Engineer: What surface does this minibinder cover?

Analyst: A mostly helical patch, hydrophobic in the middle and charged at the edges, on a DUF2023 family protein from the PVC group. All structures and outcomes here are computed predictions, untested by experiment.

Engineer: The target sequence is MQVFGHHVYEYRKGLRNLVLHTVRADELHAAIHRLELAEIEYQTYPVKNTDRVNIFFGAKESVDVIRVIGKDDLNHYTPEEDFMLGTMLGYDRRQQCVRYLEQRVKWEKRQAQSTEKSDVLDRGC

The starting binder, 65 residues long, is MSYEERFKIVKYALAKVVELEEEFEKNNPDLSPEDKERYIQQISGGLYRFALKELIKLFLEIKKQ

Folding the sequences together gives this model.
Amino acid sequence: MQVFGHHVYEYRKGLRNLVLHTVRADELHAAIHRLELAEIEYQTYPVKNTDRVNIFFGAKESVDVIRVIGKDDLNHYTPEEDFMLGTMLGYDRRQQCVRYLEQRVKWEKRQAQSTEKSDVLDRGC
Amino acid sequence: MSYEERFKIVKYALAKVVELEEEFEKNNPDLSPEDKERYIQQISGGLYRFALKELIKLFLEIKKQ
Repeated sequence: MQVFGHHVYEYRKGLRNLVLHTVRADELHAAIHRLELAEIEYQTYPVKNTDRVNIFFGAKESVDVIRVIGKDDLNHYTPEEDFMLGTMLGYDRRQQCVRYLEQRVKWEKRQAQSTEKSDVLDRGC
Repeated sequence: MSYEERFKIVKYALAKVVELEEEFEKNNPDLSPEDKERYIQQISGGLYRFALKELIKLFLEIKKQ
């Protein structure tokens, strides 16, 4: 909860546009109440097979993108969704570009292999 | 312009950002991290912001359908 409060303070000072913070399920109500009192937009998703919850909070426009994605498992984000998240979280822009381009190539290769039924071979095409 | 064509433009723009920044670093290997970041913003910042905005627009348009 102390780290959560620090992140809320940083957001209110304009240091962050979107924050991703994980809390225990028994702390969720207190964290949400604090965000609601501060009139900060938020969206929550449970972390699979744990007692923890991911809280995205920040600028309405950023949180709206998270809501449109609508996925509780970050591993299921498409390359585009992952890129938007990393950018909104303030990650290094060039690293995000490289990551996106790599993920896009892998995704397109999987699509081509699925269509061609050339499935079990890893040839680096 | 189709969604596919717009995605190609975004991919090309992001690839160009990486290319421009790598060329800059190759030509200026001894810059401090602070100076490198400053020049990188000047070199590719506008192209990066363009690509990001287009990507977000595309994502939101597809979701509305």

What happens with glutamate in place of Lys8 and isoleucine in place of Leu14, on the binder's first helix?

Analyst: This variant is expected to be a much stronger binder and becomes the baseline, the design that further mutations build on. Leu14 touches target Phe83 and Tyr100, while Ile14 also reaches Cys97 and Leu101, suggesting a better hydrophobic fit. Position 8 has no lasting contact either way, but neither mutation can take sole credit.

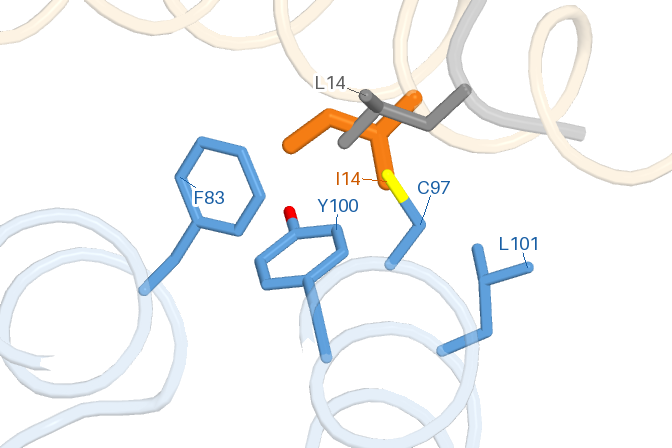
Isoleucine (orange) in place of Leu14 (gray), with target Phe83, Cys97, Tyr100 and Leu101 in blue. In every panel, a dashed line is a polar contact in that particular model; a bond that most other predictions lack is treated as absent in the text.

Engineer: And alanine in place of Lys11 with leucine in place of Ala15, on the same helix?

Analyst: The modelled interaction gets weaker, so the baseline stands. Lys11's salt bridge to target Glu108 disappears and the binder shifts. Leu15 reaches target Arg94 and Cys97, but binder Ile14 leaves target Phe83 and Tyr100.

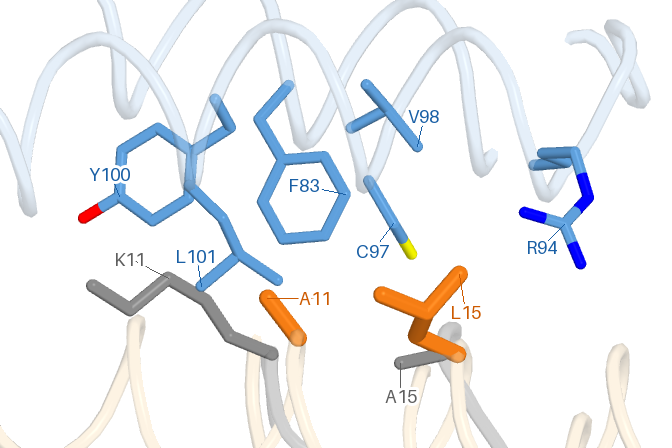
Alanine in place of Lys11 and leucine in place of Ala15 near target Phe83, Arg94 and Tyr100, with the old binder overlaid on the new pose.

Engineer: What about tyrosine in place of Phe59, on the second helix?

Analyst: We expect a stronger binder, and this becomes the baseline. The ring still lies against target Val68, Glu81 and Met84, and also meets Ile69. A new hydrogen bond to Glu81, available through the added hydroxyl, probably explains the gain.

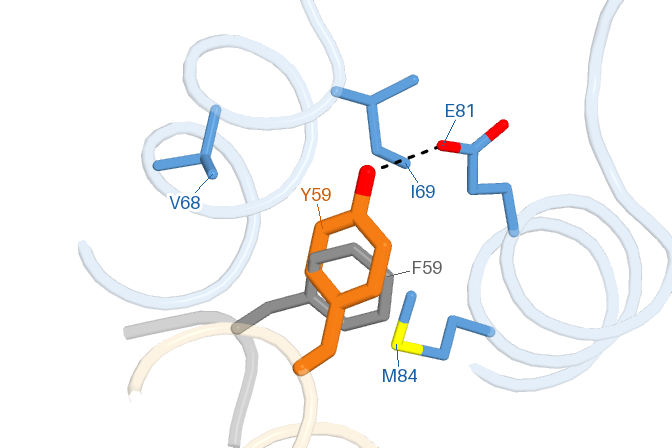
Tyrosine in place of Phe59, with target Val68, Ile69, Glu81 and Met84.

Engineer: On that baseline, how do alanine in place of Lys11 and leucine in place of Ala15 fare?

Analyst: Again the modelled interaction gets weaker. The binder shifts, putting little Ala11 against target Phe83, Tyr100 and Leu101, which binder Ile14 vacates. That looks like poor compensation for the lost packing and salt bridge.

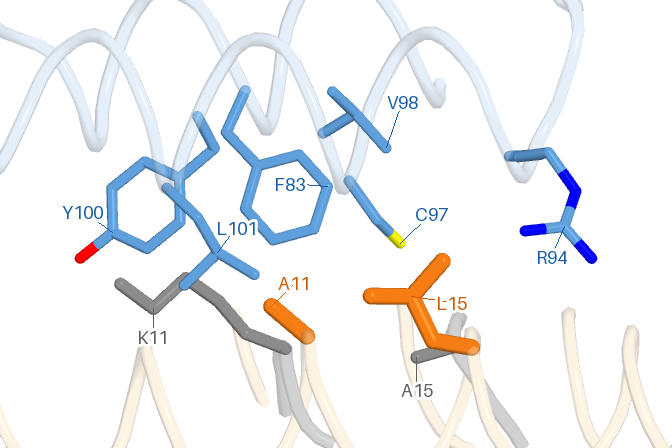
Alanine in place of Lys11 and leucine in place of Ala15 near target Phe83, Cys97 and Leu101, with the old binder overlaid on the new pose.

Engineer: Tryptophan in place of Tyr59?

Analyst: The modelled interaction is about unchanged, and tyrosine stays. Tryptophan touches the same target residues and also hydrogen-bonds to Glu81, so either aromatic donor seems to suit this site.

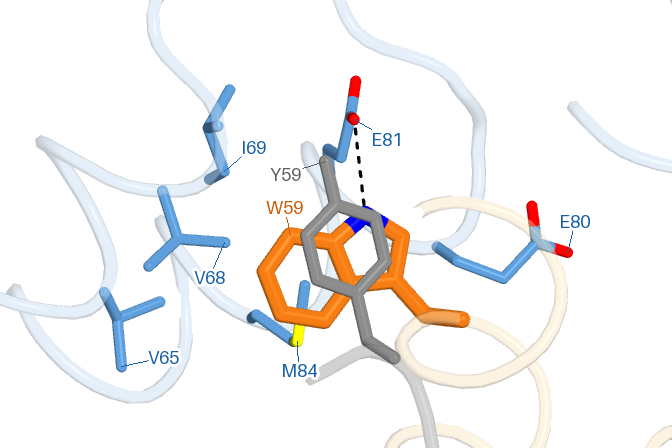
Tryptophan in place of Tyr59, with target Val68, Ile69, Glu81 and Met84.

Engineer: Proline in place of Glu4, near the binder's start, with glutamate in place of Leu52 on the second helix?

Analyst: That is expected to be a weaker binder. Leu52 rests on target Met84 and Thr87, whereas Glu52 keeps only Thr87. A charge may suit this greasy spot poorly, though the proline could contribute despite having no stable contact.

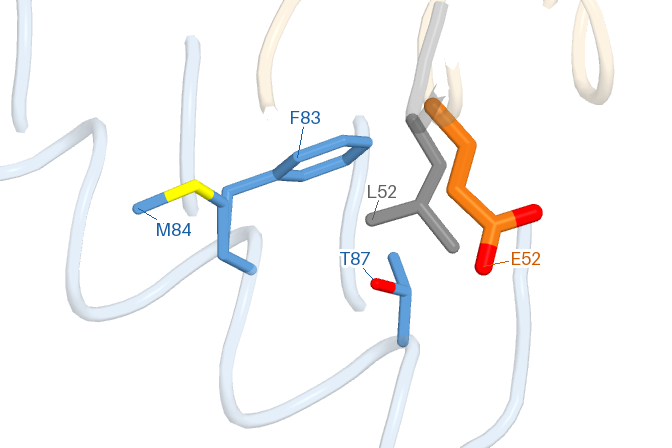
Glutamate in place of Leu52, with target Phe83, Met84 and Thr87.

Engineer: What does alanine in place of Lys11 do alone?

Analyst: The modelled interaction gets much weaker. Lysine lies along target Tyr100 and pairs with Glu108, despite the nearby positive Arg104. Alanine only grazes target Tyr100 and Leu101, so reach and charge probably both matter.

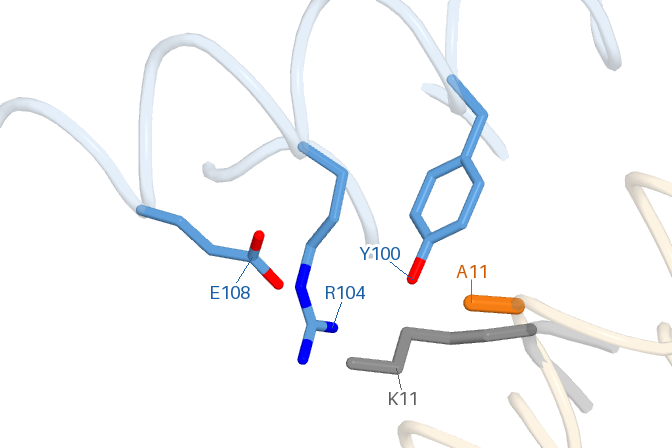
Alanine in place of Lys11, with target Tyr100, Arg104 and Glu108.

Engineer: Valine in place of Lys11, plus leucine in place of Tyr59?

Analyst: A much weaker binder is expected. Val11 still touches target Tyr100 but cannot form a salt bridge. Leu59 retains only target Val68 and loses the hydrogen bond. Either loss could be responsible.

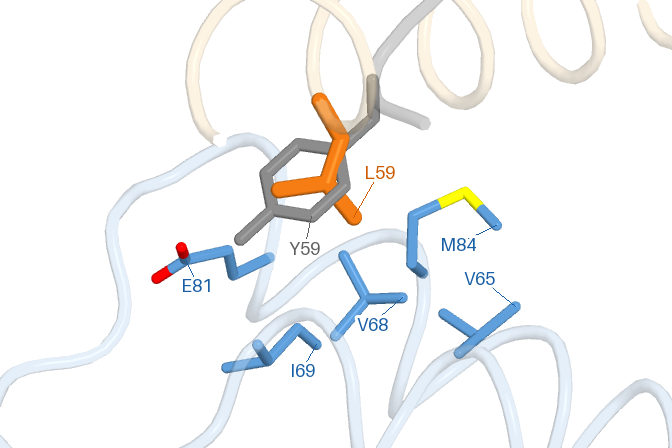
Leucine in place of Tyr59, with target Val68, Ile69, Glu81 and Met84.

Engineer: Suppose we combine proline in place of Glu4, alanine in place of Lys11 and leucine in place of Ala15?

Analyst: The modelled interaction gets weaker. The binder shifts and Pro4 meets target Arg104, but the bridge to target Glu108 goes, along with most of binder Ile14's packing.

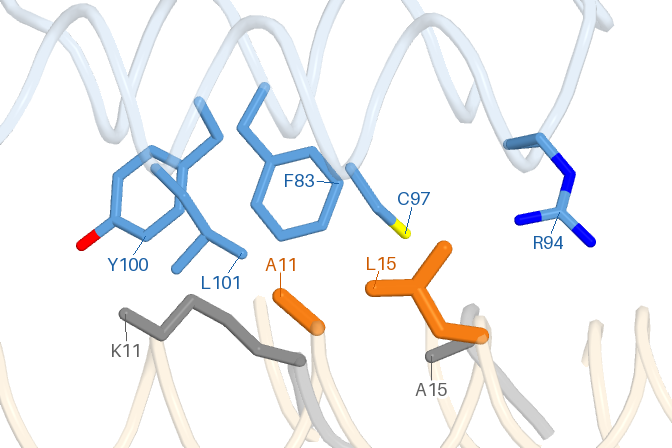
Alanine in place of Lys11 and leucine in place of Ala15 near target Phe83, Arg94 and Cys97, with the old binder overlaid on the new pose.

Engineer: Glutamine in place of Glu21 on the first helix, with phenylalanine in place of Tyr59?

Analyst: This variant is expected to be a much weaker binder. Neutral Gln21 gives up salt bridges to target Arg93 and Arg94, while Phe59 keeps its packing without the hydrogen bond. The drop exceeds tyrosine's earlier gain, suggesting both mutations cost something.

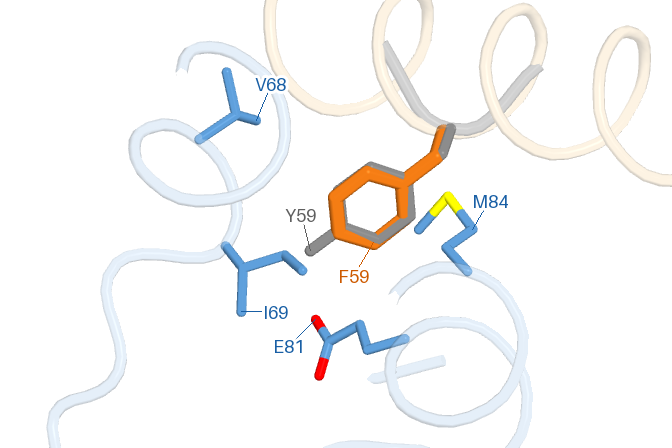
Phenylalanine in place of Tyr59, with target Val68, Ile69, Glu81 and Met84.

Engineer: Asparagine in place of Tyr59, and tyrosine in place of Lys63 one turn along?

Analyst: The modelled interaction gets much weaker. Asn59 touches only target Met84. Position 63, previously against just target Val68, takes over Ile69 and the Glu81 hydrogen bond, yet a ring there apparently cannot replace one at 59.

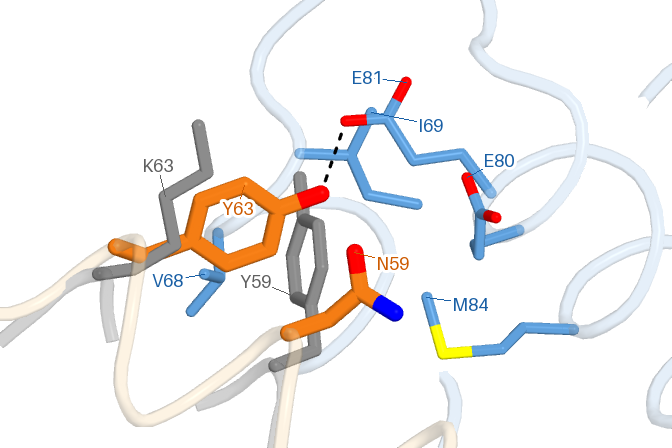
Asparagine in place of Tyr59 and tyrosine in place of Lys63, with target Val68, Ile69, Glu81 and Met84.

Engineer: How about lysine in place of Ile14 and tryptophan in place of Lys63?

Analyst: We expect a much weaker binder. It cannot be placed reliably, so its contacts are unknown. Burying a charge in Ile14's hydrophobic site is a plausible cause, though tryptophan may contribute.

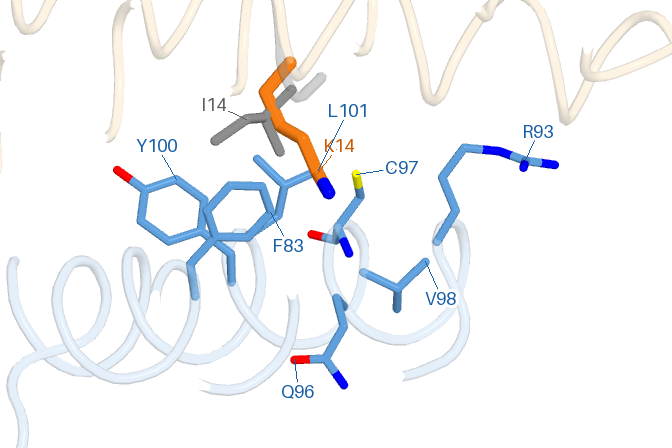
Lysine in place of Ile14, overlaid on the earlier pose, with target Phe83, Cys97, Tyr100 and Leu101.

Engineer: Threonine in place of Tyr48 and isoleucine in place of Tyr59, both on the second helix?

Analyst: Here the modelled interaction gets weaker. Tyr48 touches target Phe83, Arg93 and Cys97 and hydrogen-bonds to Thr87; threonine keeps only Arg93. Ile59 loses target Ile69 and Glu81. The two effects cannot be separated.

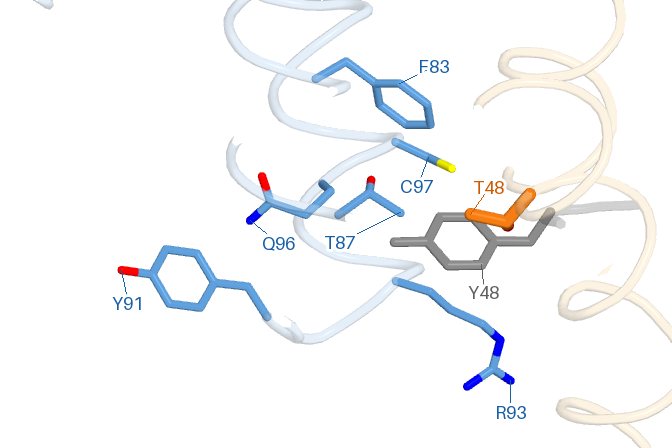
Threonine in place of Tyr48, with target Phe83, Thr87, Arg93 and Cys97.

Engineer: And proline in place of Glu4 by itself?

Analyst: It is expected to be a much weaker binder. Neither residue holds a target contact, but binder Lys11 loses its bridge to target Glu108. Proline may disturb the helix, though the contacts don't explain why it fares worse alone than in the earlier combinations.

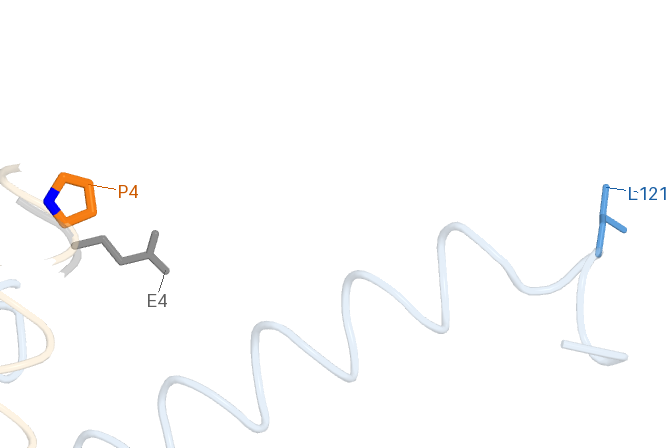
Proline in place of Glu4, with target Leu121.

Engineer: What about proline in place of Glu4, histidine in place of Tyr48 and, also on the second helix, isoleucine in place of Leu58?

Analyst: The modelled interaction gets stronger, and all three enter the baseline. His48 keeps only target Arg93, while Pro4 and Ile58 make no lasting contact. Binder Ala51 gains target Phe83, binder Ile56 trades target Met84 for Glu61, and binder Leu60 trades target Val68 for Asp64. Binder Glu21 loses its bridge to target Arg93. The second helix may sit better, but the contacts don't clearly explain the gain.

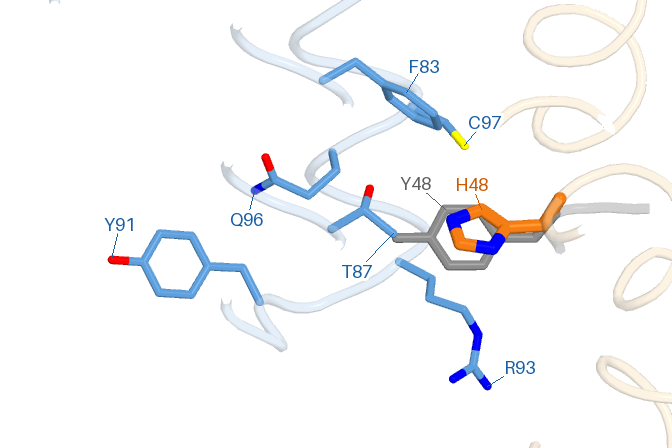
Histidine in place of Tyr48, with target Phe83, Thr87, Arg93 and Cys97.

Engineer: Methionine in place of both Lys11 and Val18, on the first helix?

Analyst: A much weaker binder is expected, with no dependable placement. Methionine cannot replace lysine's charge pairing with target Glu108, and may be too long where binder Val18 fits against target Cys97, Val98 and Leu101.

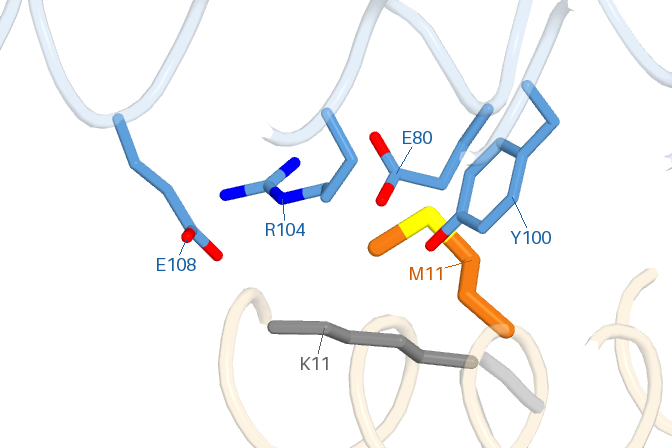
Methionine in place of Lys11, overlaid on the earlier pose, with target Tyr100, Arg104 and Glu108.

Engineer: Lysine in place of Glu21, valine in place of Ile56 and arginine in place of Tyr59?

Analyst: The modelled interaction gets much weaker, and the binding geometry is uncertain. Lys21 would presumably repel target Arg94, Val56 has less reach toward target Glu61 and Val65, and Arg59 lacks the aromatic ring.

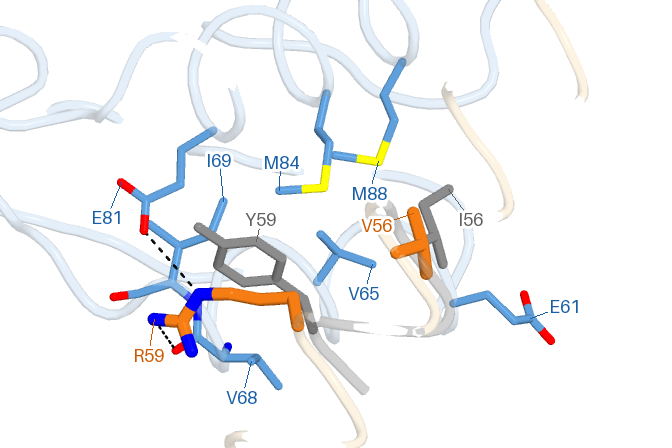
Arginine in place of Tyr59 and valine in place of Ile56, with target Glu61, Val65, Val68 and Glu81.

Engineer: Valine in place of Glu25 on the first helix, and arginine in place of Gln41 on the second?

Analyst: That variant is expected to be a much weaker binder. Binder positions 21 and 25 both lose salt bridges to target Arg94, although binder Glu22 gains one. Where Gln41 only brushes target Arg93, arginine brings a like charge close, probably adding repulsion.

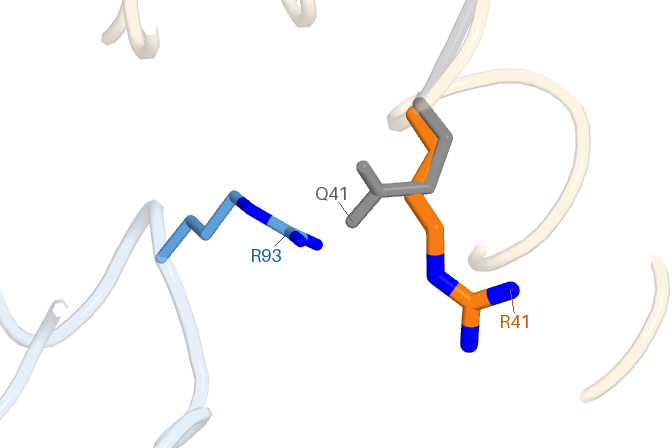
Arginine in place of Gln41 near target Arg93, with the old binder overlaid on the new pose.

Engineer: Valine in place of Leu52, alanine in place of Leu55 and isoleucine in place of Tyr59?

Analyst: The modelled interaction gets much weaker. Val52 exchanges target Met84 for Met88, Ala55 loses target Glu80 and Phe83, and Ile59 loses target Ile69 and Glu81. Together, the smaller side chains probably leave this face underpacked.

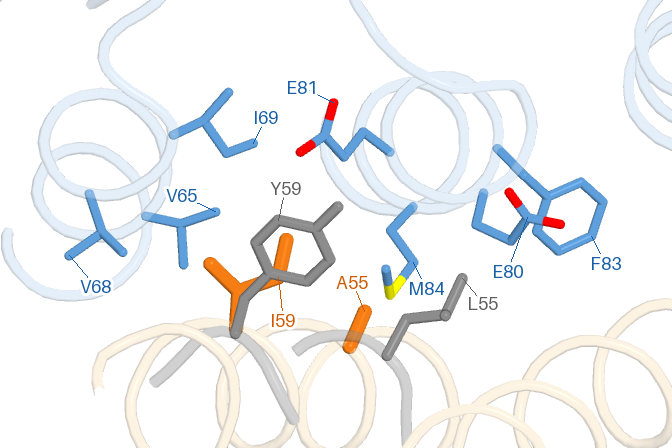
Isoleucine in place of Tyr59 and alanine in place of Leu55, with target Val68, Glu80, Glu81, Phe83 and Met84.

Engineer: Which design comes out best overall?

Analyst: The one carrying Pro4, Glu8, Ile14, His48, Ile58 and Tyr59, which is expected to be a much stronger binder than the start. Its sequence is MSYPERFEIVKYAIAKVVELEEEFEKNNPDLSPEDKERYIQQISGGLHRFALKELIKIYLEIKKQ

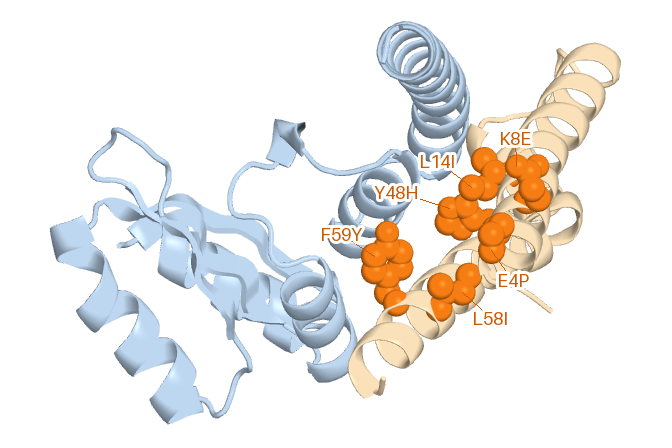
The final complex, with the target pale blue, the binder pale orange and side chains that differ from the start as orange spheres.

Engineer: So what does this target want from a binder?

Analyst: The predictions favor a hydrophobic center: binder Ile14 and Val18 over the target surface around Cys97 and Leu101, and binder Leu52 and Leu55 around target Met84. That evidence comes from combined mutations. Single mutations support lysine at 11, reaching target Glu108, and an aromatic hydrogen-bond donor at 59, tyrosine or tryptophan, facing target Glu81. Acidic residues at 21 and 25 appear to suit target Arg94.

They disfavor charges in the hydrophobic center, smaller side chains at 11 or 59, and positive residues facing target Arg93 and Arg94. Binder Pro4, His48 and Ile58 are favored only as a set, since the proline alone greatly weakens the modelled interaction.